# Comparing minibinder variants against fission yeast adenylate cyclase

The target is the guanylate cyclase domain of adenylate cyclase from *Schizosaccharomyces pombe*, the enzyme that makes cyclic AMP. The site is a largely hydrophobic helix face bordered by loops, and the binder is a 93-residue helical miniprotein.

Target sequence: AMVFTDIKNSTLLWERHPIAMRSAIKTHNTIMRRQLRATGGYEVKTEGDAFMVCFQTVPAALLWCFSVQLQLLSADWPNEIVESVQGRLVLGSKNEVLYRGLSVRIGVNYGVTVSELDPITRRMDYYGPVVNRTSRVV

Starting binder: SRDRRVIKRFVESLSEAQIRLLTRIVKQLRRMWRGLSKKGKRELRKEIKHLFSLMLMFSKRQKAVMRRKGNKRKVEAFQKLIEAVQALLGDMN

Target residues Leu63, Phe66 and Leu70 form the middle of the site, with Val58 and Pro59 at one end and Ser74 at the other. A neighboring loop carries Glu96, Val97 and Leu98.

All structures and outcomes here are computed, with no experimental backing. Each mutant is built from and compared with the template, the best design so far.

## V6T/R24Y/L29V

In the starting binder, Val6 rests on target Leu63, Arg24 on Leu98 and Leu29 on Phe66. Due to these substitutions, the predicted interaction is greatly reinforced, and this mutant becomes the template.

All three positions keep their partners, but the binder shifts, bringing its Leu21 onto target Leu98 and its Leu22 onto Leu70. That added hydrophobic packing may explain the gain, though no single substitution can be credited.

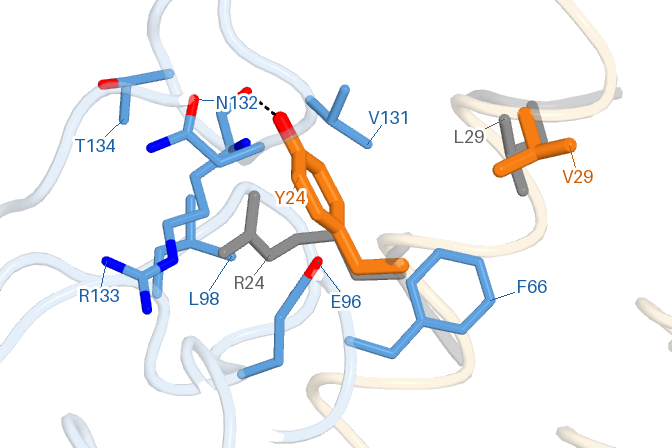
R24Y and L29V, with old side chains in gray, new ones in orange, and target residues including Phe66 and Leu98 in blue. Only one of the repeated predictions is pictured each time, with dashes for its possible hydrogen bonds; the discussion ignores those that don't recur across predictions.

## I7V/Q18D

Binder Ile7 grazes target Leu63, while Gln18 lies against target Leu70 and hydrogen-bonds to its backbone and to Ser74. As a result of I7V/Q18D, predicted affinity decreases sharply. No reliable pose emerges, but the shorter, charged aspartate may be unable to reproduce glutamine's bonds.

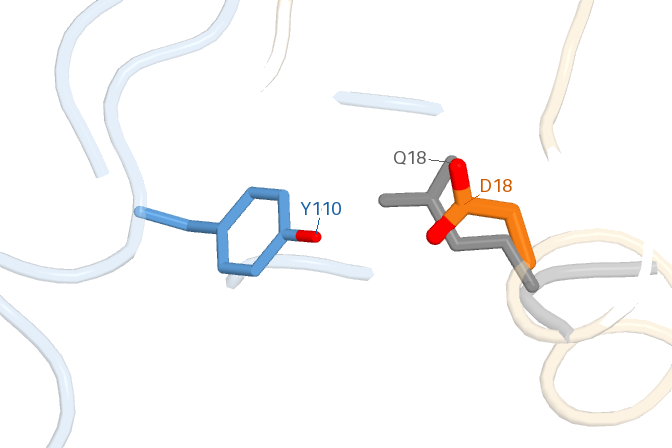
Q18D with target Tyr110, the old binder laid onto the new pose.

## D3M/Y24R/I48M

Binder Asp3 has no stable partner, Tyr24 sits on target Leu98, and Ile48 skims target Val58 and Leu62. When these substitutions are applied, modelled contact with the target should weaken greatly.

Met3 reaches target Pro59 and Ala60, Met48 meets Leu62, and Arg24 bonds to the backbone of Val97 and Tyr127. Binder Leu21 and Leu22 lose their recently added contacts, which may contribute.

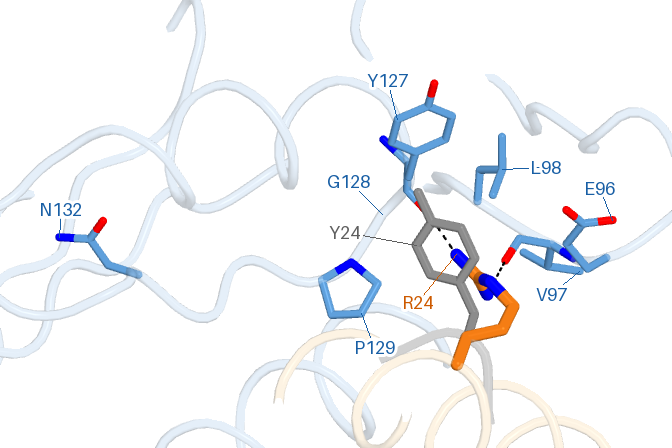
Y24R near target Glu96, Val97, Leu98 and Tyr127.

## R67K

Binder Arg67, in the third helix, makes no lasting target contact. With R67K, the predicted interaction is essentially undisturbed. Lysine keeps the charge and also finds no partner, which probably explains the tolerance.

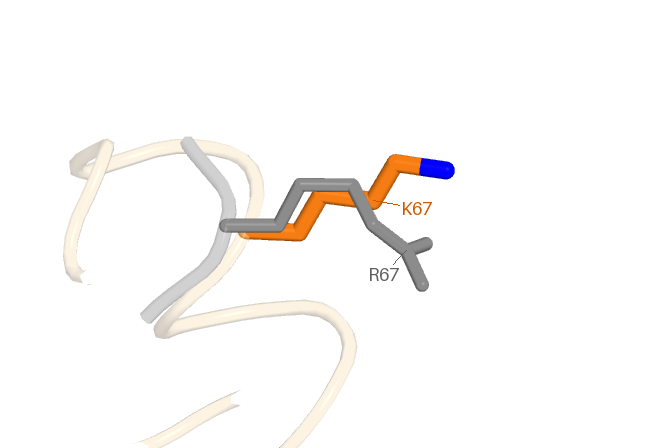
R67K, with no target residue close enough to be drawn.

## Y24L

The ring of binder Tyr24, on the second helix, leans on target Leu98. As a result of Y24L, computed affinity decreases. Leucine meets target Glu96 instead, and in the shifted pose binder Gln18 loses its hydrogen bonds and Phe10 leaves target Phe66. Position 24 seems to influence how the whole binder sits.

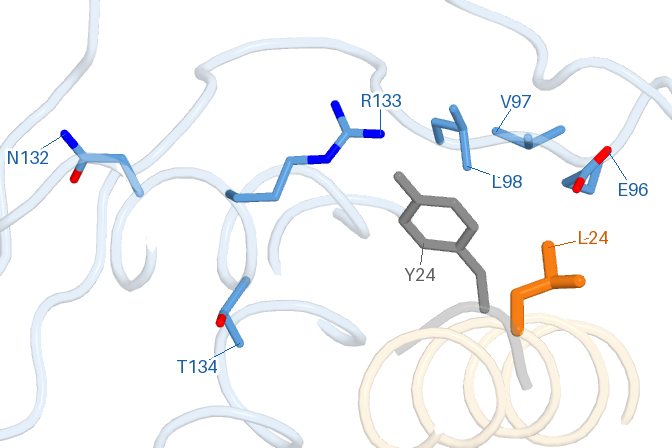
Y24L beside target Glu96, Val97 and Leu98.

## Q28D

Binder Gln28 lies a turn further along, without a regular partner. When Q28D is applied, predicted contact should persist about unchanged. Aspartate touches target Pro129, but a carboxylate probably gains little from a nonpolar ring.

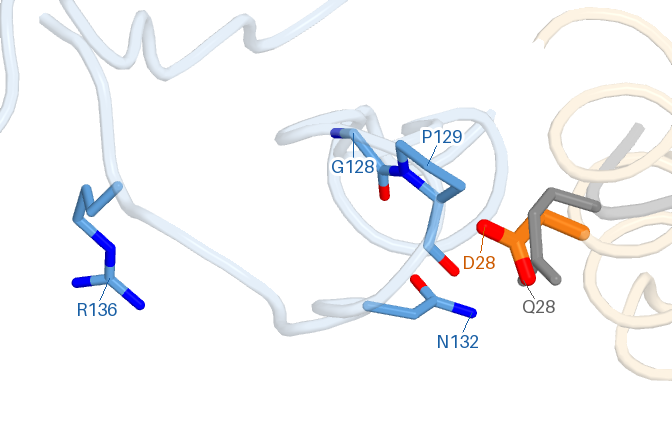
Q28D near target Pro129, Asn132 and Arg136.

## F10M/Y24R/M32S/L44A

Binder Phe10 spans target Leu63, Phe66, Ser67 and Leu70, and Tyr24 covers Leu98. Binder Met32 brushes target Tyr110, while Leu44 contacts both Tyr110 and Val58. Under these substitutions, the modelled interaction is largely undisturbed.

Met10 keeps only target Leu70, and Ala44 loses contact. Arg24 and Ser32 bond to the target backbone at Leu98 and Arg133, respectively, so gains and losses may cancel.

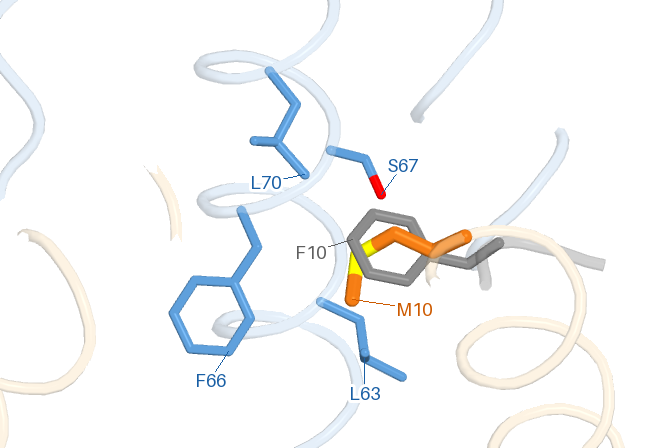
F10M with target Leu63, Phe66, Ser67 and Leu70.

## M32E/K39Y

Binder Met32 only just reaches target Tyr110, and Lys39 has no settled contact. As a result of this pair, expected affinity decreases. Glu32 lies against target Asp125, while Tyr39 grazes Arg122. Bringing acidic side chains together is a plausible cost.

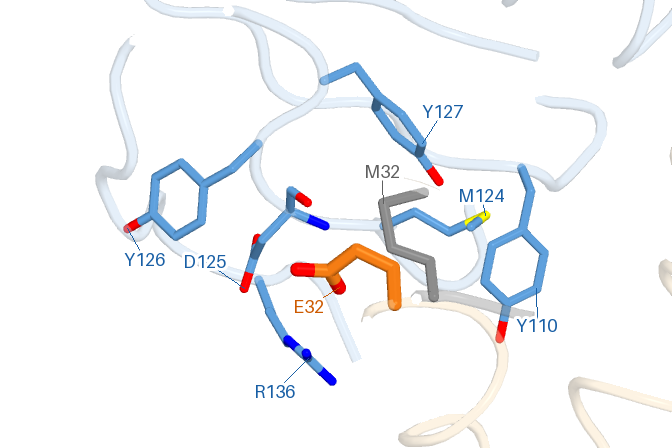
M32E near target Tyr110, Asp125 and Tyr127.

## Y24R/L88I

Binder Tyr24 contacts target Leu98, whereas Leu88, in the fourth helix, is outside the interface. When Y24R/L88I is applied, contact is predicted to weaken substantially.

Ile88 stays unengaged, and Arg24 forms a salt bridge with target Glu96. That apparently fails to compensate as binder Phe10 comes off target Phe66 and Gln18 comes off Leu70.

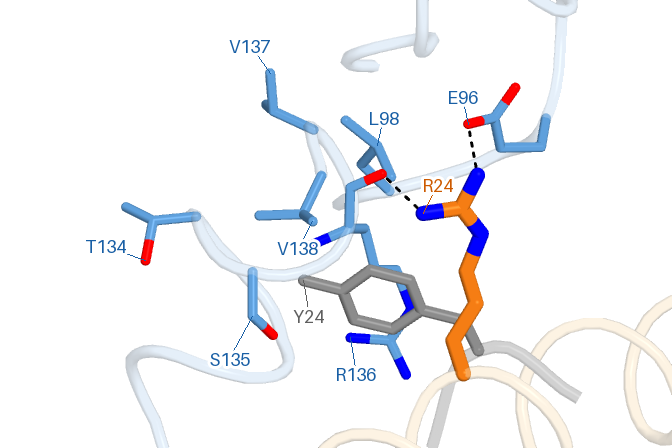
Y24R with target Glu96, Leu98 and Arg136.

## K39R/E47I

On the binder's third helix, Lys39 lacks a partner and Glu47 rests on target Pro59. Due to these substitutions, the computed interaction is undermined.

Ile47 covers target Val58 and Pro59, and Arg39 pairs with target Glu116 but approaches the like-charged Arg122. Binder Gln18 loses its hydrogen bonds and Phe10 its contact with target Phe66, perhaps outweighing the local gains.

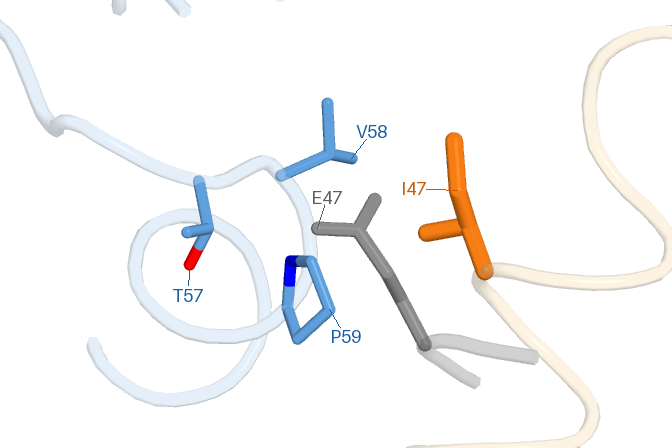
E47I beside target Thr57, Val58 and Pro59.

## Q18R/I48L

Binder Gln18 bonds to target Ser74 and the Leu70 backbone, while Ile48 lightly meets Val58 and Leu62. As a result of Q18R/I48L, predicted affinity falls steeply.

Leu48 remains marginal. Arg18 still bonds to target Ser74 and reaches Gln71, but the backbone bond is gone, and packing on Phe66 and Leu70 thins elsewhere. Glutamine's length and neutral amide may fit better here.

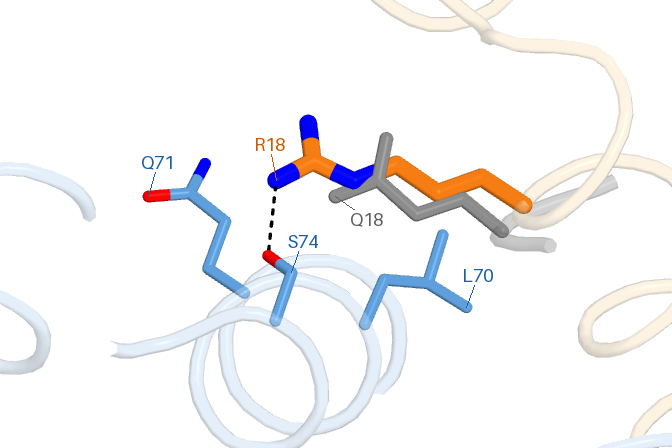
Q18R with target Leu70, Gln71 and Ser74.

## Y24I

Binder Tyr24, the partner of target Leu98, gives way to a branched aliphatic residue. When Y24I is applied, modelled contact should persist at about the same strength.

Ile24 touches target Glu96 and Pro129. Binder Gln18 loses its hydrogen bonds, but new packing by binder Leu21 and Ile25 may compensate. The contacts do not clearly explain why isoleucine fares better than leucine.

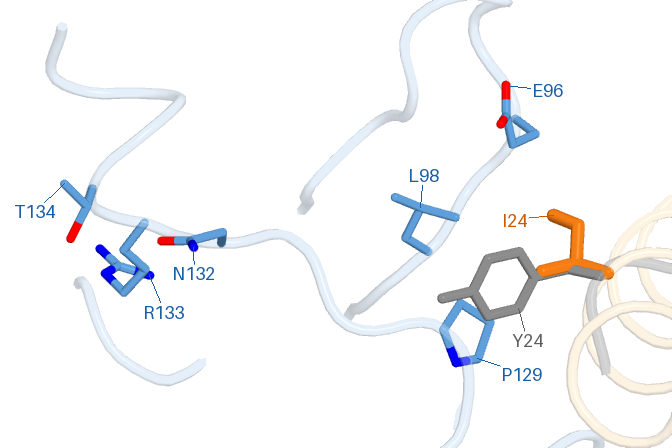
Y24I near target Glu96, Leu98 and Pro129.

## E43I/L44W/F52I

Binder Glu43 skims target Val112, Leu44 sits against Val58 and Tyr110, and Phe52 meets Phe66. Due to these substitutions, the predicted interaction is probably undermined.

Ile43 and Trp44 spread over target Tyr110, Arg122 and their neighbors, but target Phe66 loses contact with binder positions 10 and 52. Extra bulk at the edge may draw the binder off the center.

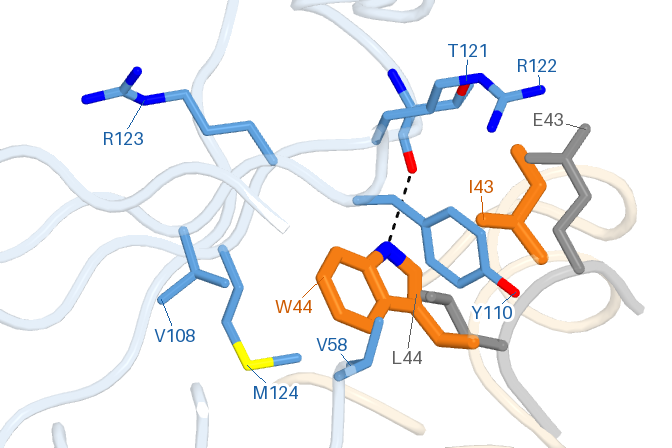
L44W and E43I with target Val58, Tyr110 and Arg122, the old binder laid onto the new pose.

## I25Y

Binder Ile25 points from the second helix onto target Phe66. With I25Y, computed affinity roughly holds. Tyrosine keeps that contact and adds target Gln69, Leu70, Val131 and Asn132, bonding to the Val131 backbone. There seems to be room for a ring, though why the extra contacts bring no benefit is unclear.

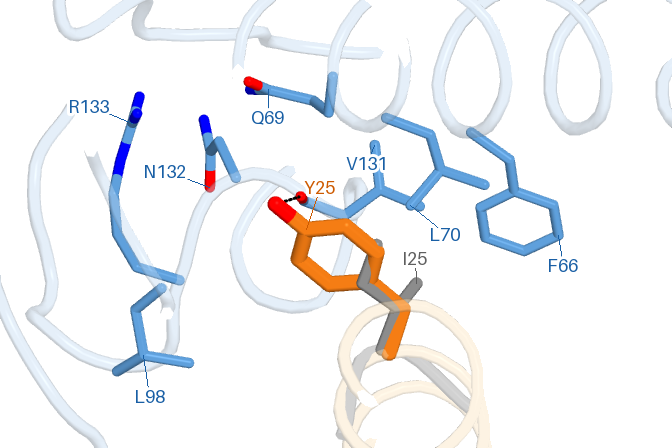
I25Y among target Phe66, Gln69, Leu70 and Val131.

## D3M/T6V/F10M/Y24R

Binder Asp3 is unengaged, Thr6 touches target Leu63, Phe10 lies across the central target helix, and Tyr24 meets Leu98. When these substitutions are applied, predicted contact should strengthen, and this mutant becomes the template.

Binder Met3, Val6 and Ile7 gather around target Leu63, while Met10 and Leu14 cover Leu70. Arg24 bonds to the target backbone at Val97 and Leu98. Since Y24R also appears in neutral and much poorer mutants, its value probably depends on the surrounding packing.

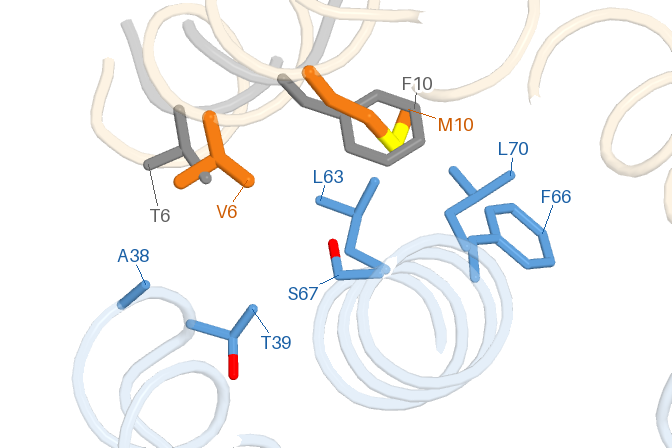
F10M and T6V with target Leu63, Phe66 and Leu70.

## I25M/G40A

In the new template, Ile25 contacts target Phe66 and Gly40 brushes Tyr110. As a result of I25M/G40A, predicted affinity increases slightly, and both substitutions carry forward.

Met25 reaches target Phe66, Gln69 and Leu70, while Ala40 has no consistent contact. Flexible methionine may fit this surface better, and alanine may steady its helix, but their effects cannot be separated.

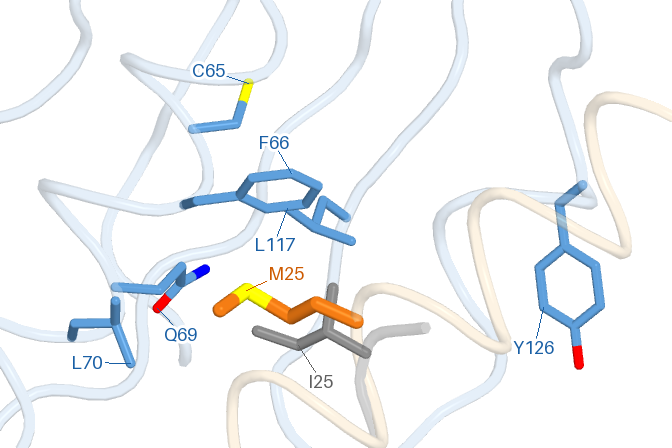
I25M with target Phe66, Gln69 and Leu70.

## R20Y

Binder Arg20 makes only glancing contact with target Glu96. Due to R20Y, the modelled interaction is slightly reinforced, and Tyr20 joins the template. It settles against Glu96, and binder Met10 gains target Phe66. The ring probably offers the loop a firmer surface than a mobile arginine does.

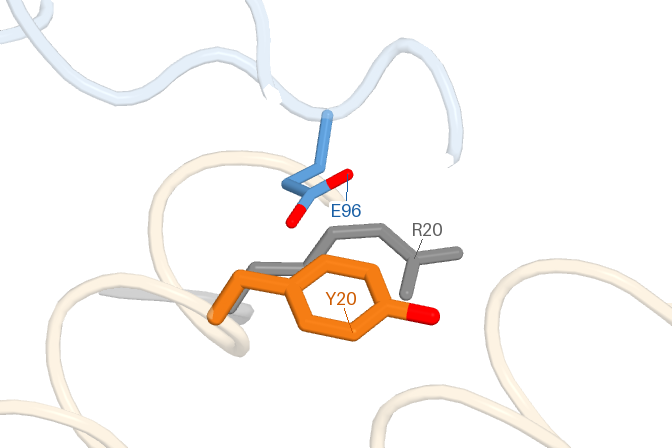
R20Y beside target Glu96.

## I7L/M32I/N71D

Binder Ile7 rests on target Leu63, while binder Met32 and the loop residue Asn71 have no steady partners. When these substitutions are applied, contact is expected to persist about unchanged, so the template stays.

Leu7 keeps target Leu63, Ile32 reaches Ser115 and Leu117, and Asp71 remains free. Binder Met10 slips off target Phe66, possibly offsetting the peripheral gains.

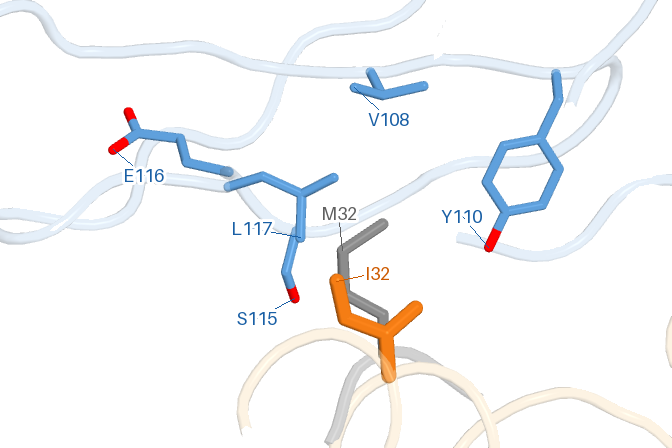
M32I near target Tyr110, Ser115 and Leu117.

## The resulting design

The best design overall is the template produced by R20Y. It differs from the start by D3M/F10M/R20Y/I25M/L29V/G40A, ranks far above it, and has a confidently predicted interface.

Final binder: SRMRRVIKRMVESLSEAQIYLLTRMVKQVRRMWRGLSKKAKRELRKEIKHLFSLMLMFSKRQKAVMRRKGNKRKVEAFQKLIEAVQALLGDMN

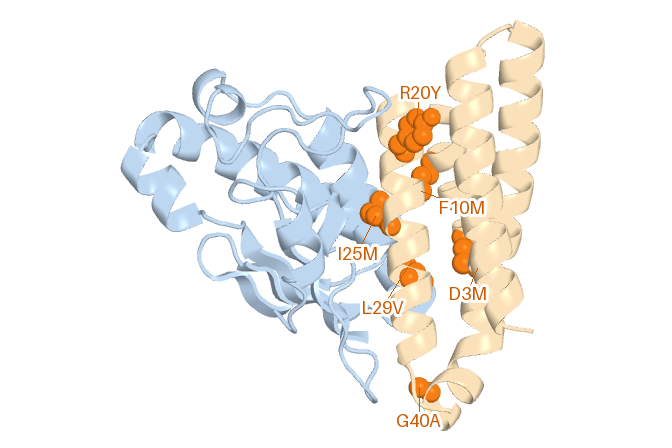
The whole final complex, with the target pale blue, the binder pale orange, and side chains that differ from the start as orange spheres.

## What this target wants from a binder

The predictions favor hydrophobic cover along the target's central helix. Binder Met3, Ile7 and Leu51 meet target Leu63. Binder Met10, Leu22, Met25, Val29, Phe52 and Met55 surround target Phe66, and binder Leu14 and Leu21 help cover Leu70. Binder Leu44 extends the patch to target Val58 and Tyr110.

At the polar rim, they favor glutamine at binder position 18, bonding to target Ser74 and the Leu70 backbone, and mildly prefer tyrosine at 20, against Glu96. Position 24 depends on context: tyrosine and isoleucine perform alike, while arginine fares best when it bonds to the target's Leu98 backbone, alongside binder Met10.

They caution against a charged residue at 18 or an acid at 32, although neither is tested alone. New salt bridges and bulky groups at the edge also bring no predicted advantage when packing on target Phe66 and Leu70 is lost along the way.